# A minibinder against a Bacteroidaceae sigma factor

The starting design is a 79-residue helical minibinder, modelled against a sigma-70 family RNA polymerase sigma factor from Bacteroidaceae.

Target sequence: MDDRALWSELRSGSLIALEVIYRRYYSLLLNYGMKCTPDDDMVRDCIQELFVKLAKSSNLSDTEYPRSYLLKSLRNMINDKSTSARSQVECFSFNDEIFSDIMDDDSFEKIFGNSDEDLRKKKALVQALSQLTSQQKHILYLRYIKGLSHKEVAEAMDMNVQSSMNLLSRSVSKLREILATHSIMCITFLQWMQIILK

Starting design: DDEGLSRDEKIERLMERLRRNPPSDGDESGDNAPYFARQRPIRFRHFYRFLELVFDGDLDIPAALREDLAQDALDEAAQ

A model of the two together, with the target as the first chain:
Amino acid sequence: MDDRALWSELRSGSLIALEVIYRRYYSLLLNYGMKCTPDDDMVRDCIQELFVKLAKSSNLSDTEYPRSYLLKSLRNMINDKSTSARSQVECFSFNDEIFSDIMDDDSFEKIFGNSDEDLRKKKALVQALSQLTSQQKHILYLRYIKGLSHKEVAEAMDMNVQSSMNLLSRSVSKLREILATHSIMCITFLQWMQIILK
Amino acid sequence: DDEGLSRDEKIERLMERLRRNPPSDGDESGDNAPYFARQRPIRFRHFYRFLELVFDGDLDIPAALREDLAQDALDEAAQ
Repeated sequence: MDDRALWSELRSGSLIALEVIYRRYYSLLLNYGMKCTPDDDMVRDCIQELFVKLAKSSNLSDTEYPRSYLLKSLRNMINDKSTSARSQVECFSFNDEIFSDIMDDDSFEKIFGNSDEDLRKKKALVQALSQLTSQQKHILYLRYIKGLSHKEVAEAMDMNVQSSMNLLSRSVSKLREILATHSIMCITFLQWMQIILK
Repeated sequence: DDEGLSRDEKIERLMERLRRNPPSDGDESGDNAPYFARQRPIRFRHFYRFLELVFDGDLDIPAALREDLAQDALDEAAQ
């Protein structure tokens, strides 16, 4: 059953649909919430409260993008519960573990391999990601780690589609720039070492 | 459900059960299994596309995986 049909059943009051949606999106919501706050118990509590609210709502929104709606709703609820926040919660501001999702995938080593060069590329990428702004990490996570479509990303981040695509493009370009500089420095160092050792 | 519970009581009972037995990526309910299987291939494709963009194609990828990702890229470009 696709997400829109399932959401329509939820809006009609189906508790069967509620459970299916919960099981389908729980891991996504938990992982996303933990990028917004280090308090994992608060994230779990917010997920429970979110679904209780969905089940009790008499006028639940007819969203085209249920996945984006759930992500936004969770982020807003976490923001509301944070007693120390005088401003909105800024996801990815305290944590550079954008790779944590990938580390749960047995295929990670197959993609990067384990040669010295592969390990250097992995380390360089991790370091480059740490130089991005929270907004840049946020959009990369949604698009390339969790696989949201461009329209879903835009909806989740409260941006128009063109603005979200521009931000994504700038984020990738920033990473390429950082990685290119790293590669040039490594080549130059090796060239100097060859000269010195002769 | 047929026990005379109110809707609020049914919701509370359901949410308590779900809290005690949360799903995981590898231990999904039968109702959710096809969805997670589809998401895993999609996540792989998007992540590999990201790596190609960032490393400008300078990435050593297993031949079997490369063929699957190339076919997926062609399918995406067609639609």

The structures and binding changes described here all come from a structure prediction model, and none has been measured.

The binder's first helix lies against the target's N-terminal helices, setting Met15 among target Tyr22, Gln48, Phe51 and Val52. Binder Arg17 and Arg19 form salt bridges with target Glu19 and Asp45. The second helix presents Phe47, Phe50, Leu51, Val54 and Phe55 to a largely hydrophobic target surface that includes Ile111, Phe112, Leu125, Tyr144 and Leu175. Each variant is built on, and compared with, the best design so far, called the template.

## 1. Met15Phe and Phe50Leu

Once Met15Phe and Phe50Leu are in the sequence, predicted affinity is lower. The ring at position 15 reaches target Leu18 but gives up the packing and backbone hydrogen bond with target Gln48. Leu50 keeps target Tyr144 and Leu175 while losing Leu125 and Leu140. This pair alone cannot tell us which mutation is responsible, and neither is kept.

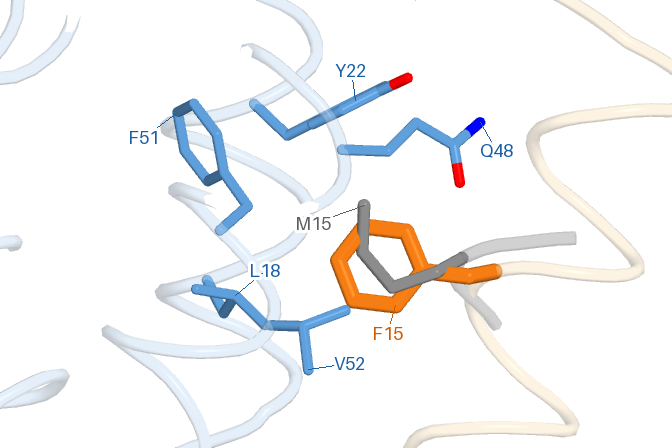
Met15Phe, with the old side chain gray, the new one orange, and target Leu18, Tyr22, Gln48, Phe51 and Val52 blue. Dashes in these pictures mark polar contacts in a single prediction; some don't hold up in repeat predictions, and the text doesn't count them.

## 2. Arg19Tyr

After Arg19Tyr, modelled binding looks essentially unchanged. On the first helix, a hydrogen bond replaces the salt bridge to target Asp45, and contact with target Gln48 survives. A neutral donor seems an adequate partner for this carboxylate, but the template retains arginine.

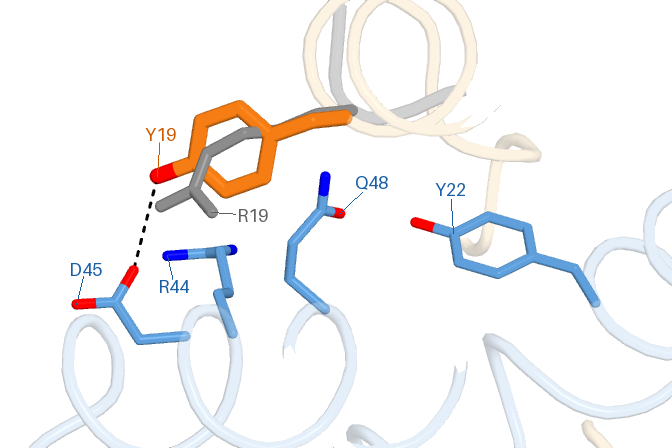
Arg19Tyr beside target Tyr22, Arg44, Asp45 and Gln48.

## 3. Arg7Lys

The Arg7Lys variant is predicted to associate about as readily as the template. Early in the first helix, arginine hydrogen-bonds to the backbone of target Gly13 and Ala55, whereas lysine only grazes Ala55. Those bonds appear dispensable here. The template stays as it is.

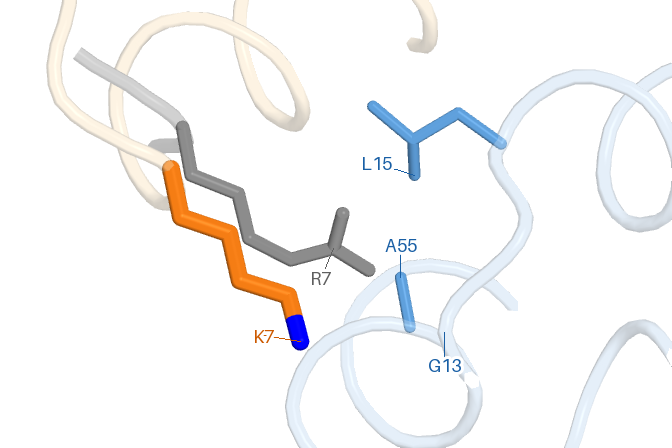
Arg7Lys near target Gly13, Leu15 and Ala55.

## 4. Phe44Lys and Leu59Phe

The binder is altered by Phe44Lys and Leu59Phe, and its predicted grip tightens greatly. Position 44, on the second helix, shifts its contact from target Ser107 to Phe108. In the following loop, Leu59 only brushes target Lys121, while Phe59 rests against target Ile111 and Phe112. Further away, binder Asn32 gains hydrogen bonds to target Val20 and Arg24, and binder Gln39 gains one to target Arg67.

The new ring may cover the hydrophobic patch better, and lysine may suit the acidic stretch around target Asp105, but their contributions cannot be separated. Both mutations enter the template.

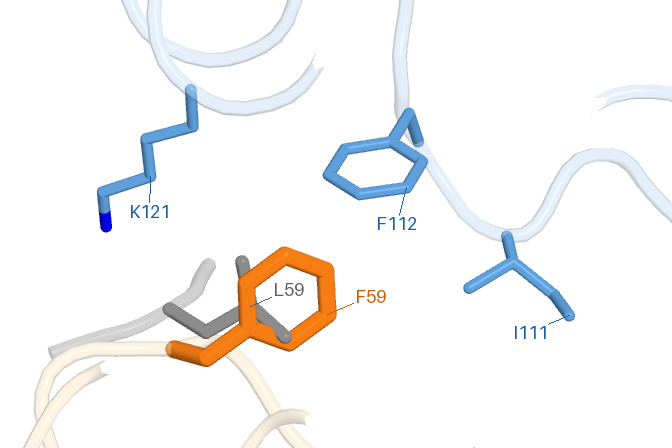
Leu59Phe with target Ile111, Phe112 and Lys121.

## 5. Asp31Val

For Asp31Val, the prediction is that binding stays level. Aspartate, in the loop before the second helix, scarcely reaches target Val20, while valine settles against it. The match is chemically reasonable but apparently too small to matter, and it is not carried forward.

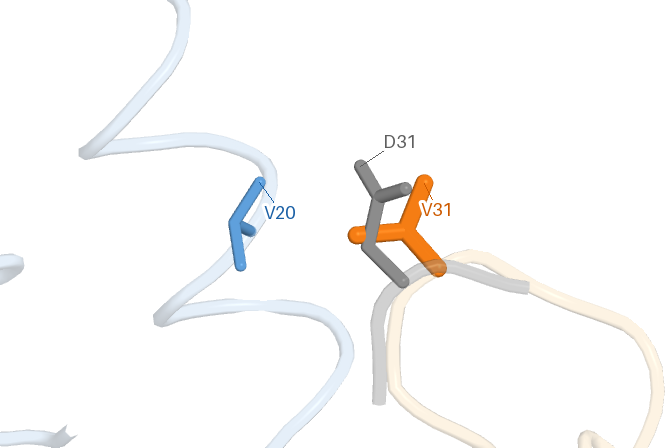
Asp31Val next to target Val20.

## 6. Met15Phe

Met15Phe, now on its own, is predicted to bind far worse. Again the ring gains target Leu18 at the expense of Gln48, and again binder Arg19 loses its salt bridge to target Asp45. The hydrogen bonds to target Arg24 and Arg67 also disappear. Flexible methionine probably fits this site in a way a rigid ring cannot, which could also account for the first variant. Met15 stays.

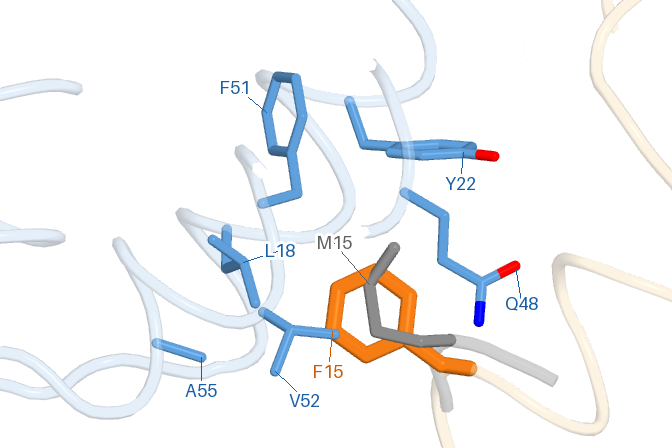
Met15Phe among target Leu18, Tyr22, Gln48, Phe51, Val52 and Ala55.

## 7. Tyr48Arg

With Tyr48Arg in place, affinity is expected to be higher. Either side chain on the second helix lies against target Ile111, so the local contact does not explain the gain. Elsewhere, binder Lys44 reaches target Ile111, binder Ile61 meets target Ser169, and the backbone of binder Gly57 bonds to target Arg176, although binder Asp58 lets go of target Lys121. Extra positive charge may complement the acidic target segment preceding Ile111. This variant becomes the template.

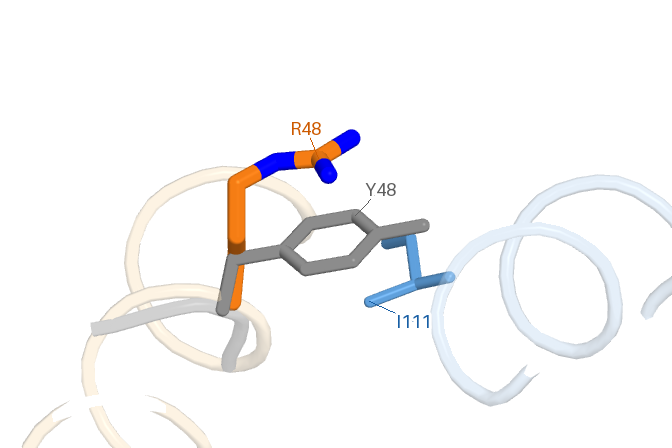
Tyr48Arg alongside target Ile111.

## 8. Arg7Gly and Tyr35Arg

After Arg7Gly and Tyr35Arg, computed binding appears reduced. Glycine drops the hydrogen bonds to target Gly13 and Ala55 and is generally a poor helix former. On the second helix, Tyr35 lies against target Arg24 and Tyr25; arginine forfeits that packing and puts a like charge beside Arg24. Binder Asn32 also loses its hydrogen bonds to that region. Charge repulsion and a less stable helix are both plausible causes, and neither mutation is kept.

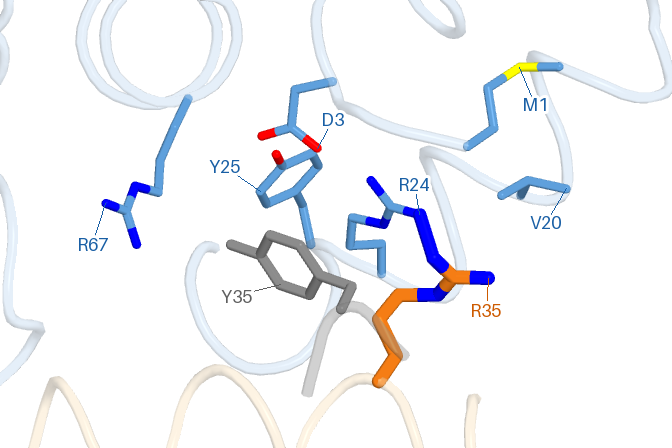
Tyr35Arg with target residues including Val20, Arg24, Tyr25 and Arg67.

## 9. Lys44Tyr

The Lys44Tyr variant is modelled as associating less readily than the template. Lysine spans target Ser107, Phe108 and Ile111, while tyrosine retains only Ile111, and binder Phe47 and Phe50 both lose target Phe99. The cost may lie in removing a positive charge beside an acidic stretch, since lost contacts need not be important ones. Lys44 remains.

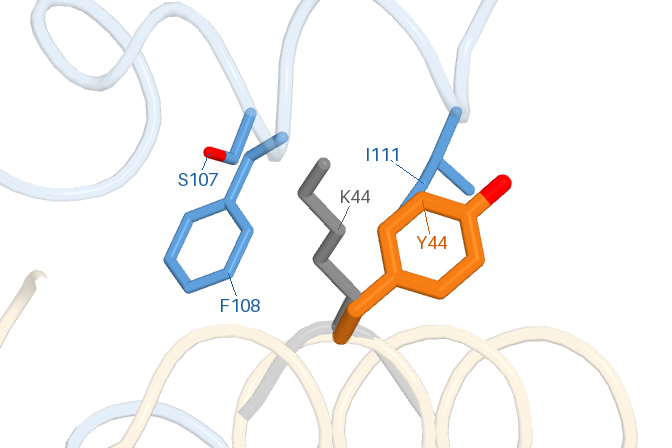
Lys44Tyr beside target Ser107, Phe108 and Ile111.

## 10. Arg66Ala

Altering the binder by Arg66Ala leaves its predicted grip much as it was. This third-helix position only skims target Met165 with either residue, so the long side chain probably contributes little to the interface. The template is unchanged.

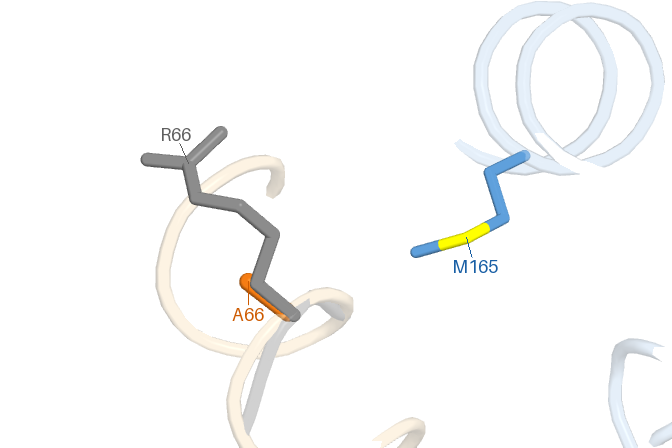
Arg66Ala near target Met165.

## 11. Phe55Tyr

For Phe55Tyr, computed binding is about flat. At the end of the second helix, phenylalanine contacts target Lys121, Leu125 and Leu179, whereas tyrosine keeps only Leu179. The site seems to tolerate the hydroxyl without profiting from it, and Phe55 is retained.

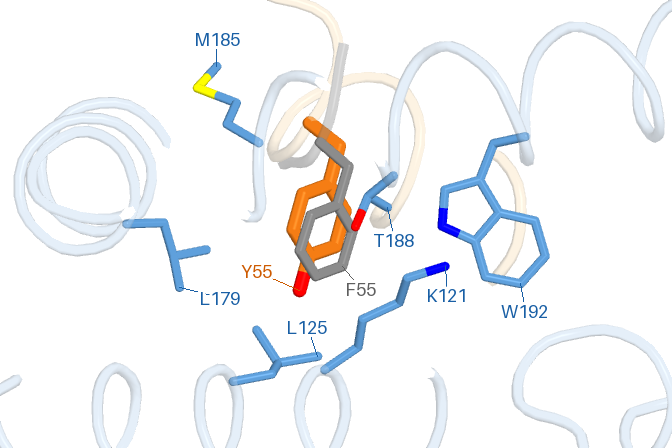
Phe55Tyr with target residues including Lys121, Leu125 and Leu179.

## 12. Gly57Asp

Gly57Asp makes no real difference to predicted binding. The loop loses glycine's backbone hydrogen bond to target Arg176, and aspartate makes only glancing contact there. Opposite charges come close without forming a salt bridge, and the mutation is set aside.

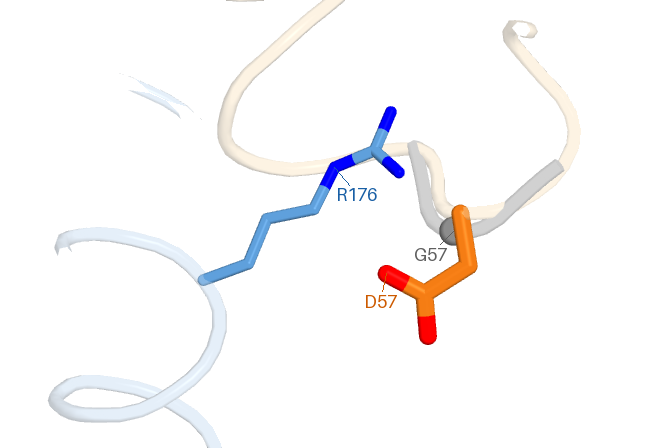
Gly57Asp next to target Arg176.

## 13. Lys44Arg

Once Lys44Arg is introduced, expected affinity is about the same. Like tyrosine, arginine keeps target Ile111 and loses Ser107 and Phe108, and the same contacts with target Phe99 disappear. Those losses therefore cannot by themselves explain the tyrosine result. Retained positive charge is a likelier distinction, perhaps helped by a salt bridge from binder Arg43 to target Asp105. The template keeps lysine.

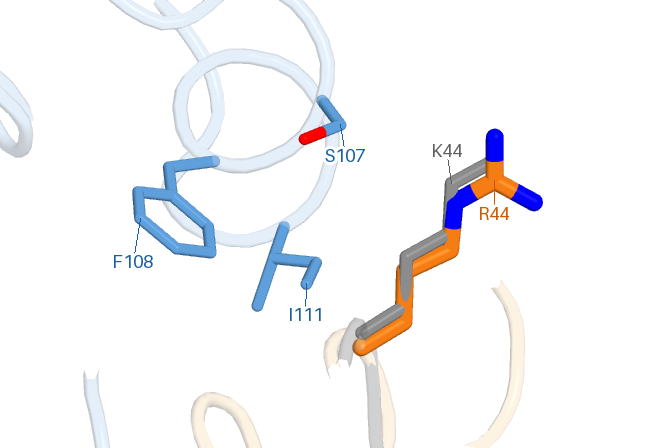
Lys44Arg beside target Ser107, Phe108 and Ile111.

## 14. Ile11Phe and Leu65Ile

Following Ile11Phe and Leu65Ile, modelled binding seems unchanged. On the first helix, Phe11 adds target Leu18, Val52 and Lys56 to the existing Leu15 and Ala55 contacts, but binder Met15 loses target Tyr22. On the third, Ile65 preserves packing with target Met165, Leu168 and Ser169 and adds a backbone hydrogen bond to target His150. Gains and losses may cancel, and neither mutation is adopted.

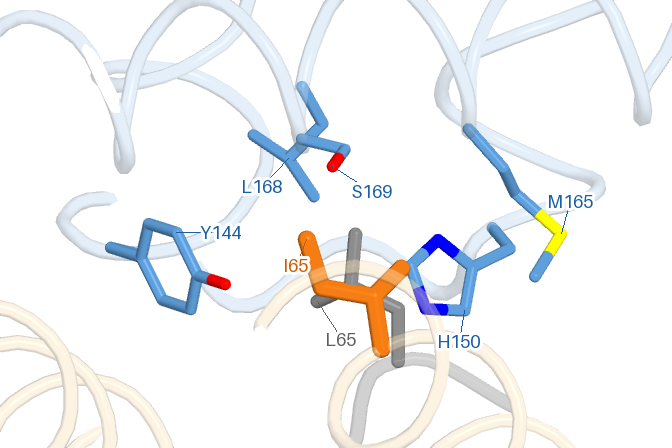
Leu65Ile among target Tyr144, His150, Met165, Leu168 and Ser169.

## 15. Phe50Val

The Phe50Val variant is expected to associate about as readily as the template. Phenylalanine reaches target Phe99, Leu125, Leu140, Tyr144 and Leu175, and valine only Tyr144. Its neighbours may compensate, as binder Phe47 picks up target Leu125 and binder Val54 regains target Leu179. This tolerance also points toward Met15Phe as the liability in the first variant. Phe50 stays.

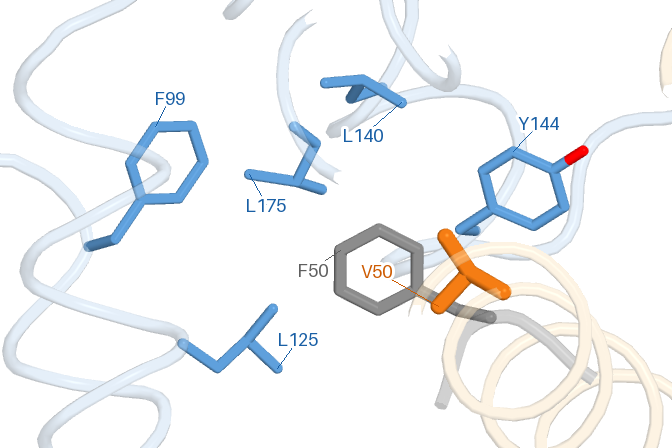
Phe50Val with target Phe99, Leu125, Leu140, Tyr144 and Leu175.

## What this target wants from a binder

The best design is variant 7, which carries Phe44Lys, Tyr48Arg and Leu59Phe. It has a confidently modelled interface and is predicted to bind far better than the start.

Final design: DDEGLSRDEKIERLMERLRRNPPSDGDESGDNAPYFARQRPIRKRHFRRFLELVFDGDFDIPAALREDLAQDALDEAAQ

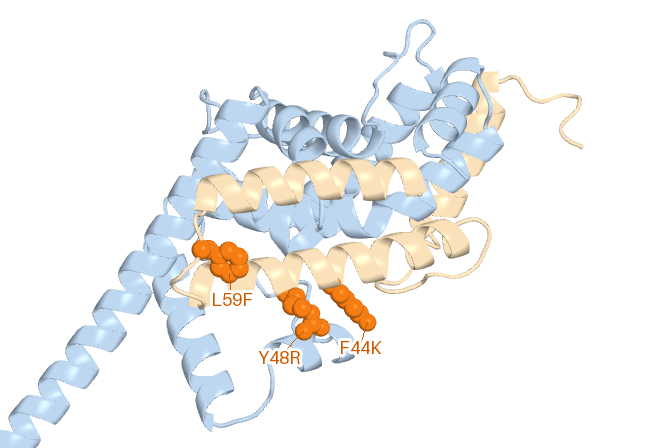
The final complex, with the target pale blue, the binder pale orange, and the side chains from Phe44Lys, Tyr48Arg and Leu59Phe as orange spheres.

On the first helix, the predictions favor flexible methionine at position 15, flanked by hydrophobic residues at 11, 14 and 18. On the second, binder Phe47, Phe50, Leu51, Val54 and Phe55 supply the hydrophobic face, with room for valine at 50 or tyrosine at 55. Binder Ile61, Leu65 and Leu69 extend the packing along the target helix bearing Met165 and Ser169.

Near target Ile111, the predictions favor long, positively charged side chains: lysine or arginine at binder position 44, and arginine at 48. Phenylalanine at 59 is supported only jointly with Lys44, and in the final model its contact is a backbone hydrogen bond to target Arg176.

They disfavor phenylalanine at 15 most strongly, along with tyrosine at 44 and the combination of glycine at 7 with arginine at 35, beside target Arg24. Simply adding contacts, as at binder positions 11 and 31, brings no predicted benefit in these variants.